Side-chain swaps in a minibinder against a DUF6194 protein

The target was a DUF6194 domain-containing protein from Actinomycetes, possibly represented here by a single domain. Its site combined helices, strands and loops, and presented hydrophobic, polar and charged side chains, including several arginines.

Target sequence: MSMDRLLETIRGFDGVLELAPAEGSAFPELAWGDHFFYYAPDGRVPRREQPYATIVTKNYPDDDRCDLDRPDRWRLNIHVGTAAFVELIGENPRTTATPRDHTATDVVIPHPVYRAQGWVSIVNPAARTTELATRLLRQAHDRARHRAERRNDRGHAVGDPDPGGDRSS

Starting binder, 76 residues: MKTKEELAEEHRADIESMKHAFQLHAELLGYPPDIELEDEFRDEDGDLIRITFKGTKVDEDSPEYTGEVEVEEIEE

Modelled complex:
């Protein structure tokens, strides 16, 4: 239930694109049941941008510390950036990490693989983290939009419909 | 001024993280012949770092890519 309400919130963001590979689709089986969110007002998966947020429902290779293969477990991942990461976690994303229980639910943790890039995770968000997650998702969406605007400012070739941009700064 | 080699060594963990992201990105795009990903973040000194991973398909029938990584320090 919490996932469905979270999905509805994200789907309401202006310019969001959700990629949600269904079971049996042509997408890789590992991605079936997962959700990937982009800023892409043209409706096309950006060719040079990662999702700014994902929901994963099973372990990935080298990303199995959250025990996601257990029933009813899923993990929200959000690109929050360095400043928000420090504020949330209390650590620089690129230094030696304090040991953590990656199986804990409804708490913000560094992303087990992508912490250095300013990603955080929440296994099964619930009452403690739902409001925070919504705010972080909005902020990540806005940053993705800002990157798309910077990419356009770098003088992309005429007619590039992909708004997934990054500043040349 | 740091060399490309010095920046790459300092950001080895970031490069490995991008390799994971790159593989999924390629799969979600349907294995196009060329792919590029960019990311920006601040390192522990507060410098803005950009990592670009560029992948070219090994051959038409392979899901594998050969990749080049570029790490640069961005002046603000």
């Amino acid at each position: 239930m919490s996932m469905d309400r979270l999905l509805e919130t994200i789907r309401g963001f202006d310019g969001v694109l959700e990629l949600a590979p269904a079971e049996g689709s042509a997408f890789p089986e590992l991605a079936w049941g997962d959700h990937f969110f982009y800023y892409a007002p043209d409706g096309r998966v950006p060719r040079r941008e990662q999702p700014y947020a994902t929901i994963v429902t099973k372990n990935y290779p080298d990303d199995d510390r959250c025990d996601l293969d257990r029933p009813d477990r899923w993990r929200l991942n959000i690109h929050v950036g360095t400043a928000a990461f420090v504020e949330l976690i209390g650590e620089n994303p690129r230094t030696t990490a304090t040991p953590r229980d990656h199986t804990a639910t409804d708490v913000v943790i560094p992303h087990p693989v992508y912490r250095a890039q300013g990603w955080v995770s929440i296994v099964n968000p619930a009452a403690r983290t739902t409001e925070l997650a919504t705010r972080l998702l909005r902020q990540a969406h806005d940053r993705a939009r800002h990157r798309a605007e910077r990419r356009n400012d770098r003088g992309h070739a005429v007619g590039d419909p992909d708004p997934g941009g990054d500043r040349s700064s | 001024m740091k060399t490309k080699e010095e920046l790459a060594e300092e950001h080895r963990a970031d490069i490995e993280s991008m390799k994971h992201a790159f593989q999924l990105h390629a799969e979600l795009l349907g294995y196009p012949p060329d792919i590029e990903l960019e990311d920006e973040f601040r390192d522990e000194d507060g410098d803005l770092i950009r990592i670009t991973f560029k992948g070219t398909k090994v051959d038409e029938d392979s899901p594998e890519y050969t990749g080049e990584v570029e790490v640069e320090e961005i002046e603000e």

The binder met this site mainly through its first helix and first strand. All structures and binding changes below were computed, and none was measured. Each variant was compared with its parent, the best design up to that point.

1. Ile74Val was predicted to leave the complex about as stable as before. Neither side chain at this binder loop position made steady contact with the target, so removing a methyl group probably mattered little. The starting design remained the parent.

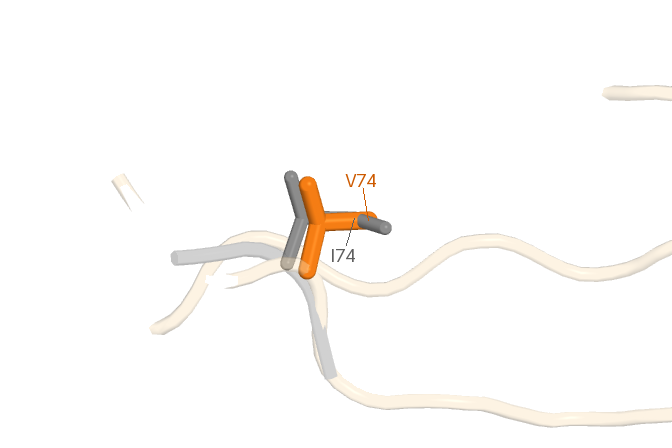
Ile74Val, with the old binder overlaid on the new pose, in the close-up colours of gray for the old side chain, orange for the new and blue for target residues, none of which is near enough to appear here. Only one of the repeated predictions is pictured each time, with dashes for its possible hydrogen bonds; the text counts only contacts that most of the models share.

2. With His20Glu, the parent was expected to be matched as a binder. The helical histidine had rested against target Tyr114, which glutamate only grazed. That contact apparently contributed little, and histidine stayed.

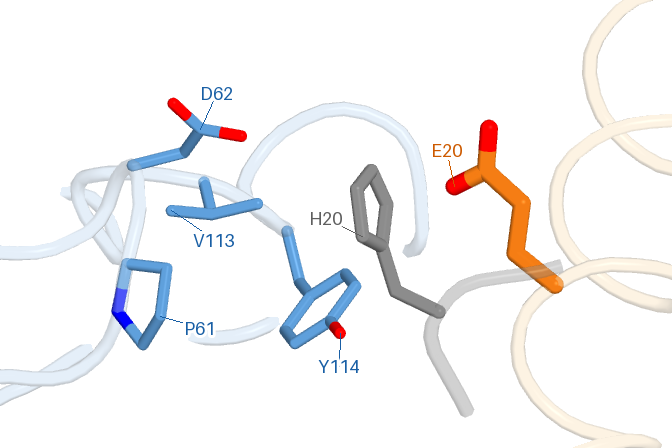
His20Glu with target Pro61, Asp62, Val113 and Tyr114.

3. When Glu40Asp was introduced, predicted binding held steady. Shortening this strand residue broke its salt bridge to target Arg150, suggesting that the bridge was dispensable. The swap was not kept.

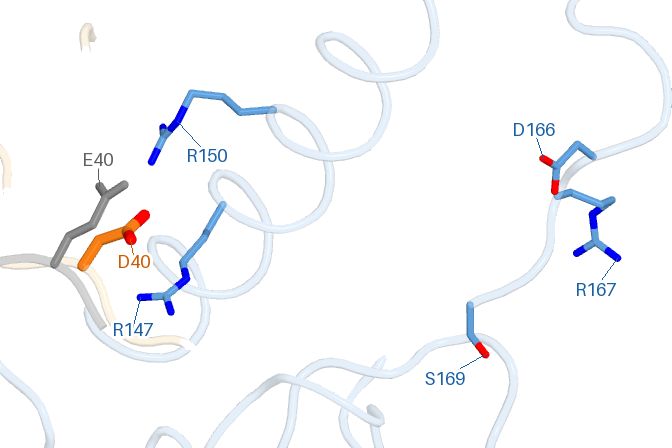
Glu40Asp with target Arg147, Arg150 and Arg167.

4. Glu27Phe was expected to improve binding. Both residues lay against target Pro28 from the helix, but an aromatic face suits a proline ring better than a carboxylate does. The binder also repositioned, gaining contacts from Ser17 and Met18 to target Gln117 while His25 left target Arg47, so the benefit may not have been purely local. This variant became the parent.

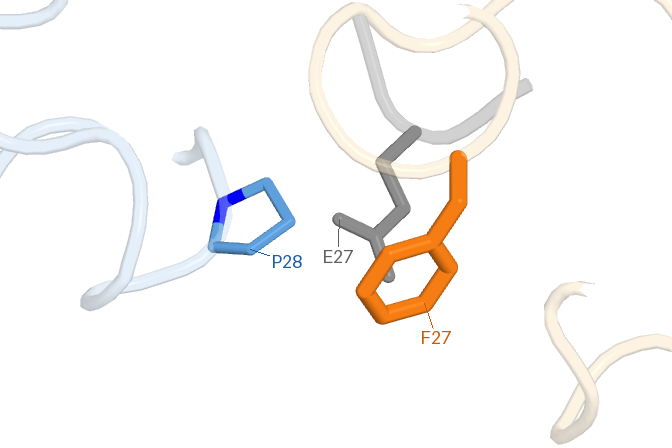
Glu27Phe with target Pro28.

5. Ala13Tyr destabilized the modelled complex. The helical alanine had no steady partner, and tyrosine merely brushed target Arg94, while binder Ser17 and Met18 lost contacts with target Gln117. The ring may have disturbed the helix's fit while adding little of its own, and it was dropped.

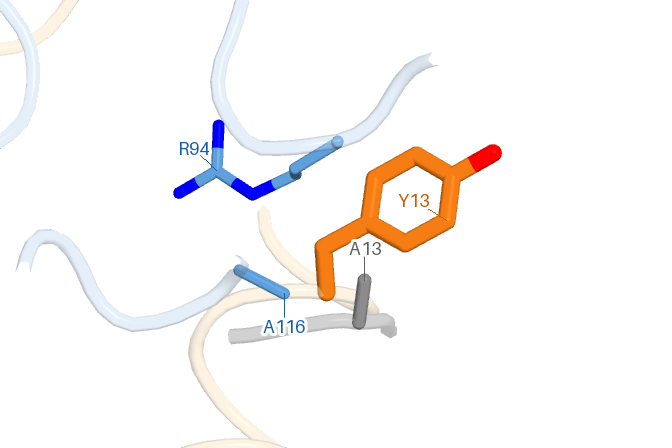
Ala13Tyr with target Arg94 and Ala116.

6. Against Leu29Val, the parent was predicted to be the far better binder. Near the end of the helix, leucine had nestled among target Leu19, Phe27, Phe36, Tyr38 and Pro51, whereas valine reached only Val45. Shorter and less suited to a helix, valine probably could not fill this hydrophobic pocket. Leucine was retained.

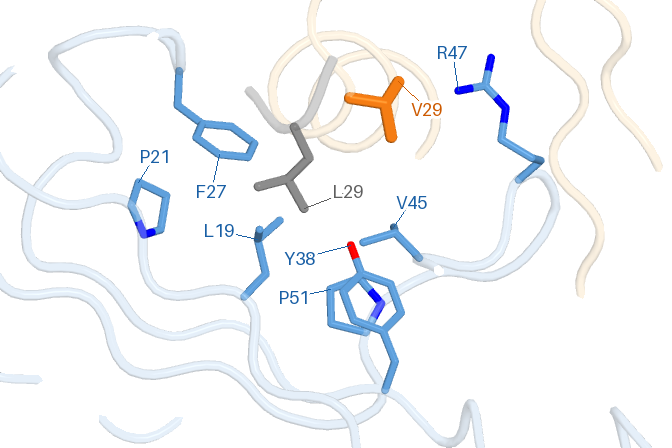
Leu29Val with target Leu19, Phe27, Tyr38, Val45 and Pro51.

7. When Leu29Arg, Glu36Asp, Glu38Tyr and Glu40His were introduced together, predicted binding declined sharply. The variant could not be placed reliably on the target, so its contacts were unknown. It put a charge where leucine had filled the pocket and altered strand glutamates that had paired with target Arg48, Arg150, Arg151 and Arg154. No single swap could be blamed, and all were discarded.

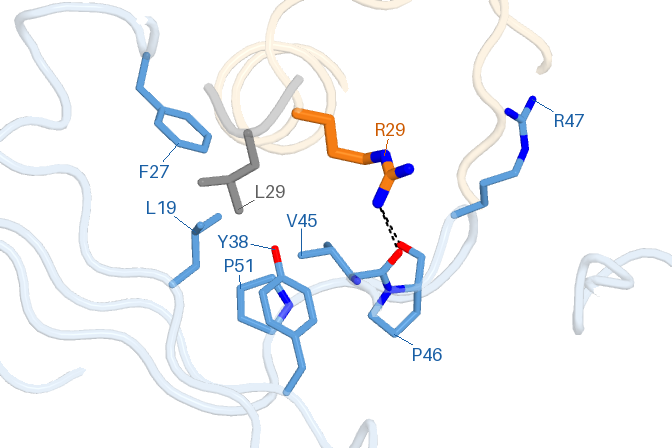
Leu29Arg with target Leu19, Phe27, Tyr38, Arg47 and Pro51.

8. Phe22Trp was expected to weaken binding. The helical phenylalanine had leaned on target Gln50, but tryptophan found no lasting partner. The binder moved and lost hydrogen bonds to target Tyr114 and Gln117, perhaps to accommodate the larger ring. Phenylalanine stayed.

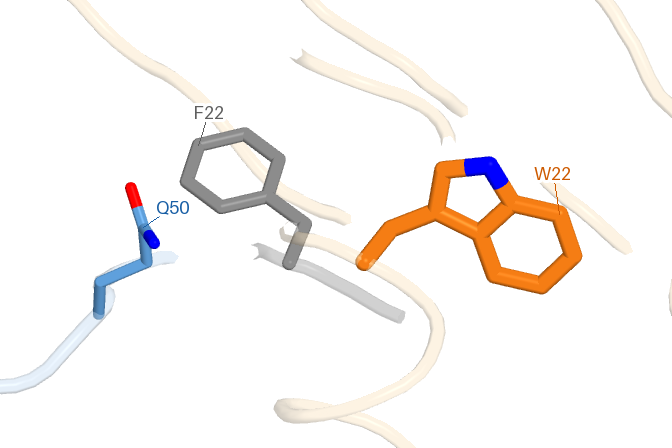
Phe22Trp with target Gln50.

9. Phe22Tyr, Glu38Lys, Asp39Lys and Glu40Lys together were predicted to destabilize the complex greatly. No trustworthy binding arrangement emerged. Turning an acidic stretch of strand positive beside the target's arginines plausibly caused repulsion, although the helix swap could also have contributed. The parent was unchanged.

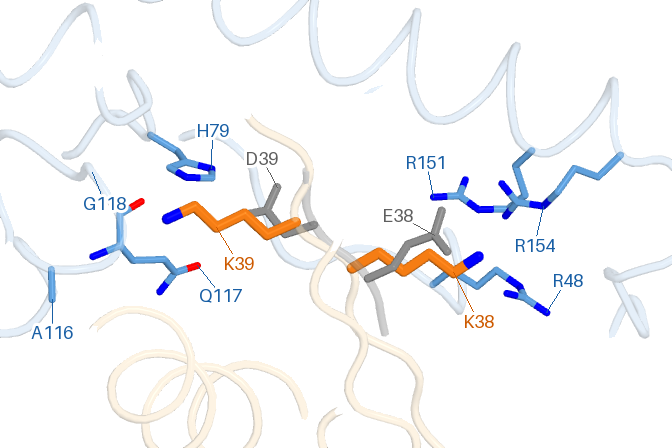
Glu38Lys and Asp39Lys, overlaid on the earlier design's pose, with target Arg48, His79, Gln117, Arg151 and Arg154.

10. Compared with Met18Thr, the parent was expected to remain the better binder. Methionine had extended from the helix to target Gln117, a contact the short threonine did not maintain. The binder resettled, and its Ser17 lost hydrogen bonds to the same glutamine. Reach may have mattered here, and methionine was kept.

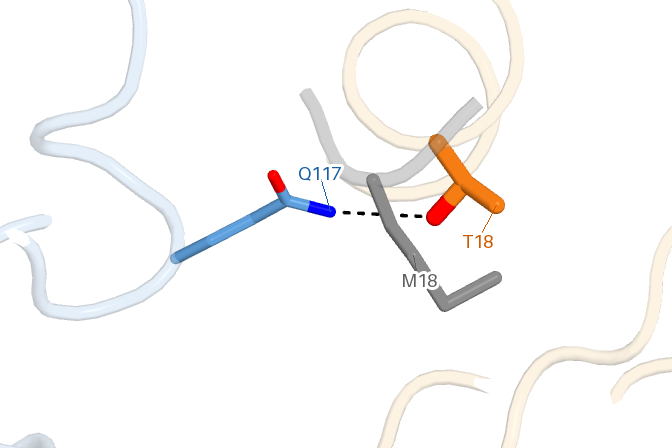
Met18Thr with target Gln117.

11. When Glu38Gln was introduced, predicted binding declined. The strand kept its backbone hydrogen bond to target Arg48, but the neutral amide gave up salt bridges to Arg48, Arg151 and Arg154. Those pairings may have helped hold this particular parent in place, and the swap was rejected.

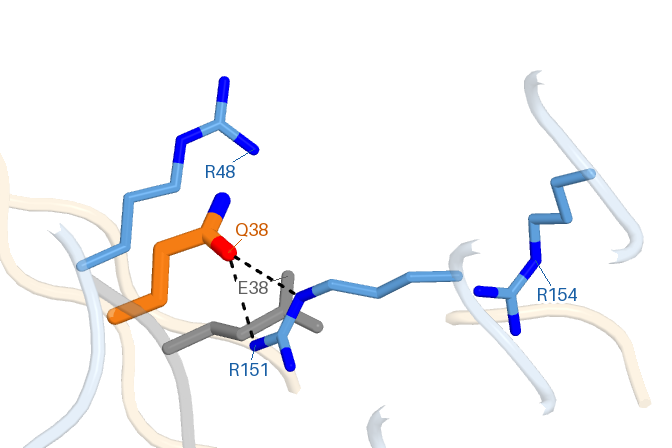
Glu38Gln with target Arg48, Arg151 and Arg154.

12. Asp14Ile was expected to improve binding greatly. The helical aspartate had formed a salt bridge with target Arg94, whereas isoleucine lay against both Arg94 and Ala116. Arginine's stem is nonpolar, and covering it along with the alanine may have been worth more than the charge pair. The binder also reseated, bringing His20 to target Val113 and Ala21 to target Gln50. This variant became the parent.

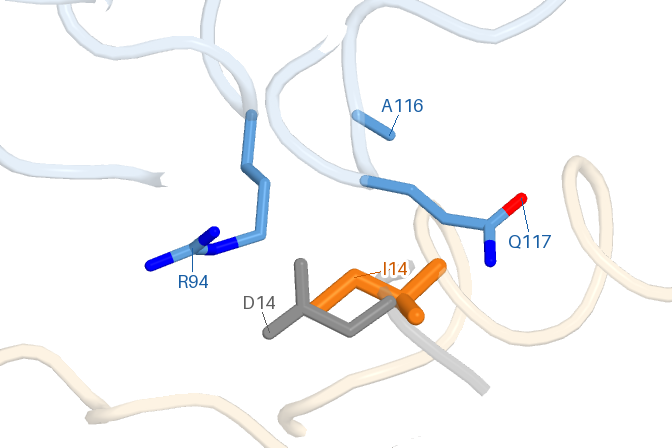
Asp14Ile with target Arg94, Ala116 and Gln117.

13. Glu38Arg left the modelled complex about as stable as its parent's. The salt bridge to target Arg151 vanished and a positive charge approached target Arg48, yet the backbone hydrogen bond survived and the new side chain lay along Arg48. Glutamate had fewer charge partners in this parent than in the previous one, which may explain the tolerance. The swap was not adopted.

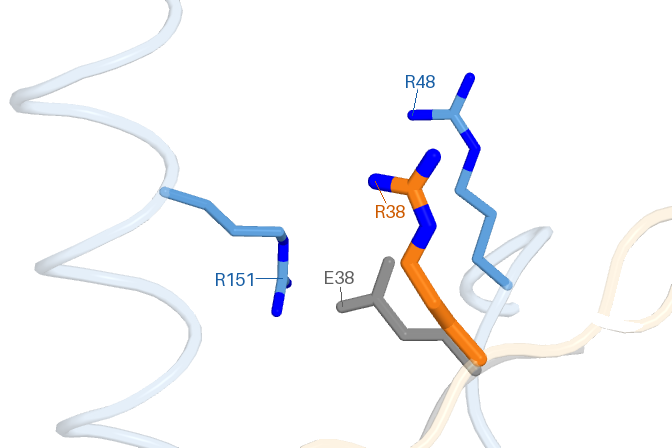
Glu38Arg with target Arg48 and Arg151.

14. Against Asp39Asn, the parent was predicted to be the better binder. Both strand residues hydrogen-bonded to target Gln117, and binder Ser17 even gained a bond to the backbone of target Val113. The contacts did not explain the result, and aspartate stayed.

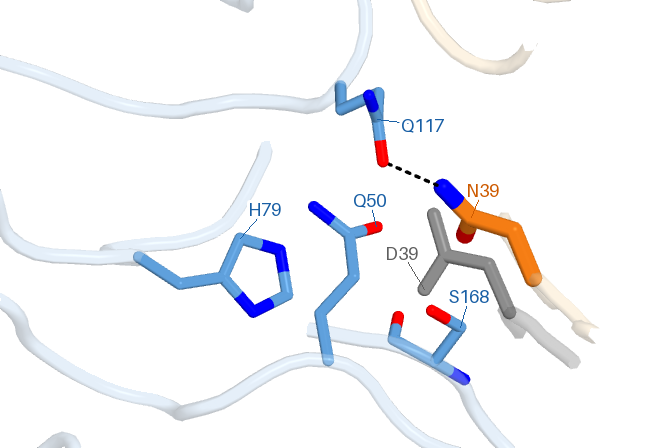
Asp39Asn with target Gln50, His79 and Gln117.

15. When Ala13Asp, Leu24His, His25Lys and Asp39Phe were introduced together, predicted binding improved. On the helix, Asp13 formed a salt bridge to target Arg94, restoring a charge pair beside the binder's Ile14. His24 kept leucine's contact with target Phe36 and added Tyr60. Lys25 hydrogen-bonded to the target backbone at Pro46 and Arg47, where histidine had bonded only to Arg47. On the strand, Phe39 traded a hydrogen bond to target Gln117 for packing against His79 and Gln117. Credit could not be divided among the swaps, and all passed into the new parent.

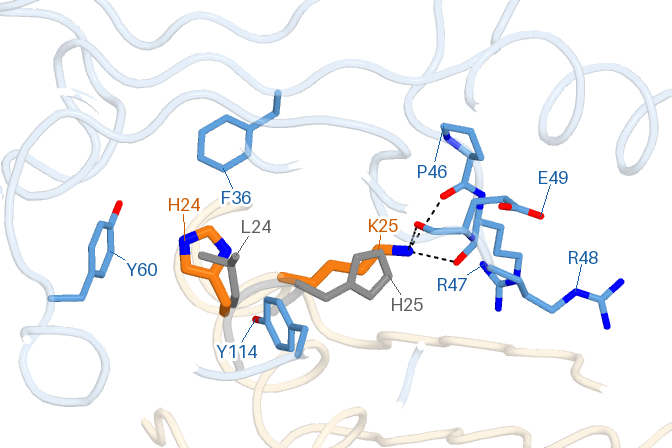
His25Lys and Leu24His with target Phe36, Pro46, Arg47 and Tyr60.

16. Ile14Met, Phe27Met, Leu37Met and Glu38Asp together were expected to weaken binding. Met14 kept isoleucine's partners and added target Gln117, and Met37 still touched target Gln50. However, Met27 lost target Leu30, while Asp38 lost the salt bridge to target Arg48 and sat near the like-charged Glu49. Flexible methionines or the shorter acid may have loosened the fit, but the effects were inseparable. None was kept.

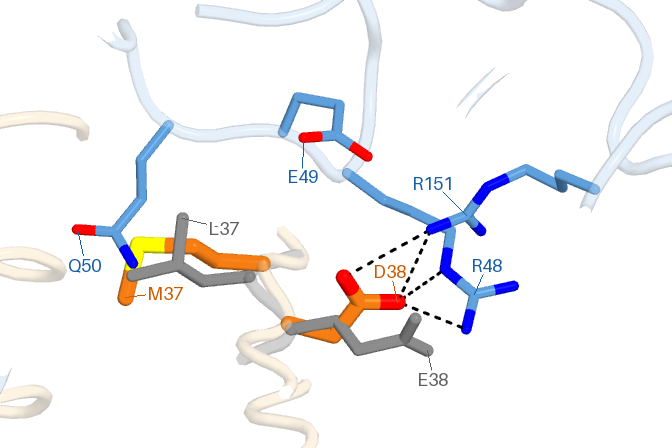
Glu38Asp and Leu37Met with target Arg48, Glu49, Gln50 and Arg151.

17. Phe27Trp was predicted to leave the stability of the complex essentially unchanged. The larger ring preserved contacts with target Pro28 and Leu30 and extended to Ala31 and Tyr60. Phenylalanine apparently covered the useful surface already, and it was retained.

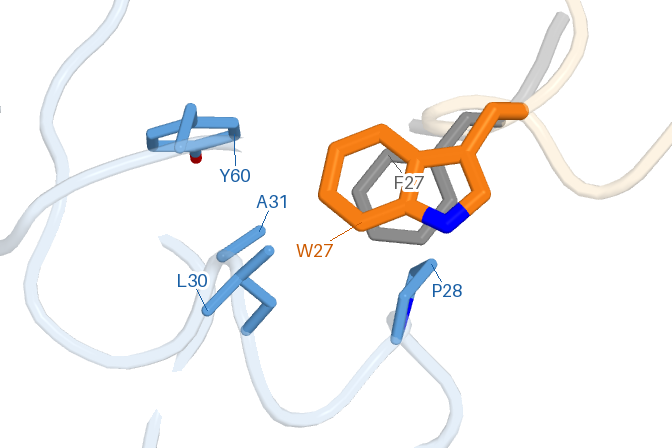
Phe27Trp with target Pro28, Leu30, Ala31 and Tyr60.

18. With Phe39Tyr, the parent was expected to be matched as a binder. The ring still lay against target His79 and Gln117, and tyrosine added hydrogen bonds to His79 and the Gln117 backbone. These may only have repaid the cost of taking its hydroxyl out of water. Phenylalanine stayed.

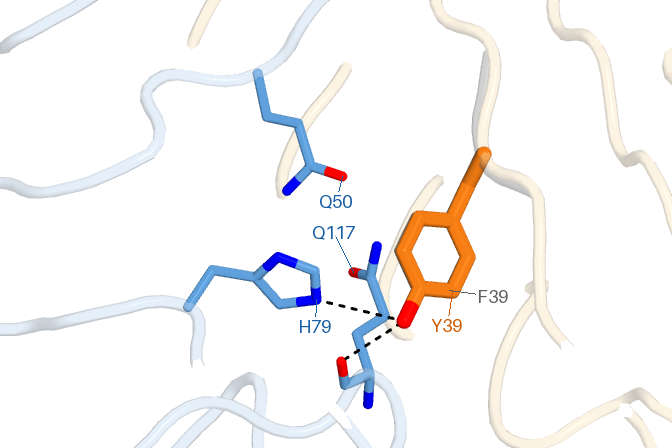
Phe39Tyr with target Gln50, His79 and Gln117.

The best design overall was variant 15, which carried Ala13Asp, Asp14Ile, Leu24His, His25Lys, Glu27Phe and Asp39Phe. It was predicted to bind far better than the starting design, with a confidently modelled interface.

Final binder: MKTKEELAEEHRDIIESMKHAFQHKAFLLGYPPDIELEFEFRDEDGDLIRITFKGTKVDEDSPEYTGEVEVEEIEE

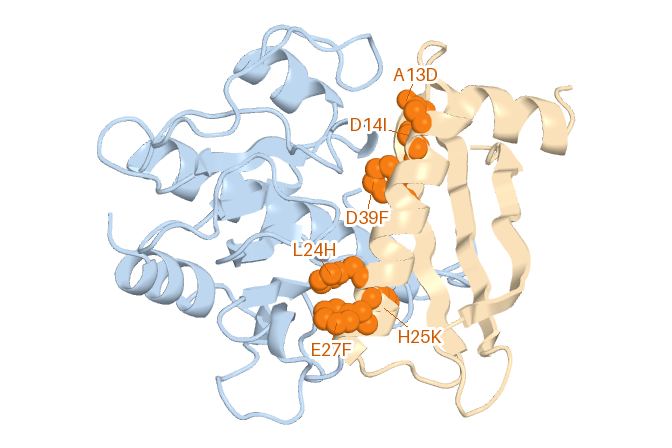
The final complex, with the target in pale blue, the binder in pale orange and side chains that differ from the start as orange spheres.

Against this target, the predictions most clearly favored nonpolar contact along the binder's first helix: isoleucine at position 14 against target Arg94 and Ala116, and an aromatic ring at 27 against target Pro28. As a group, they also favored Asp13 beside target Arg94, His24 against target Phe36 and Tyr60, Lys25 at the target's Pro46–Arg47 backbone, and Phe39 against target His79 and Gln117. On the strand, position 38 kept its backbone bond to target Arg48 in every well-placed variant. Glutamate there was never bettered, although the value of its charge seemed to depend on the parent.

The predictions also favored keeping Met18, Phe22 and especially Leu29, even though their steady target contacts did not persist in the final model. They disfavored shorter side chains at 18 and 29, bulky rings such as Tyr13 and Trp22, and combinations that stripped several acids from the strand facing the target's arginines.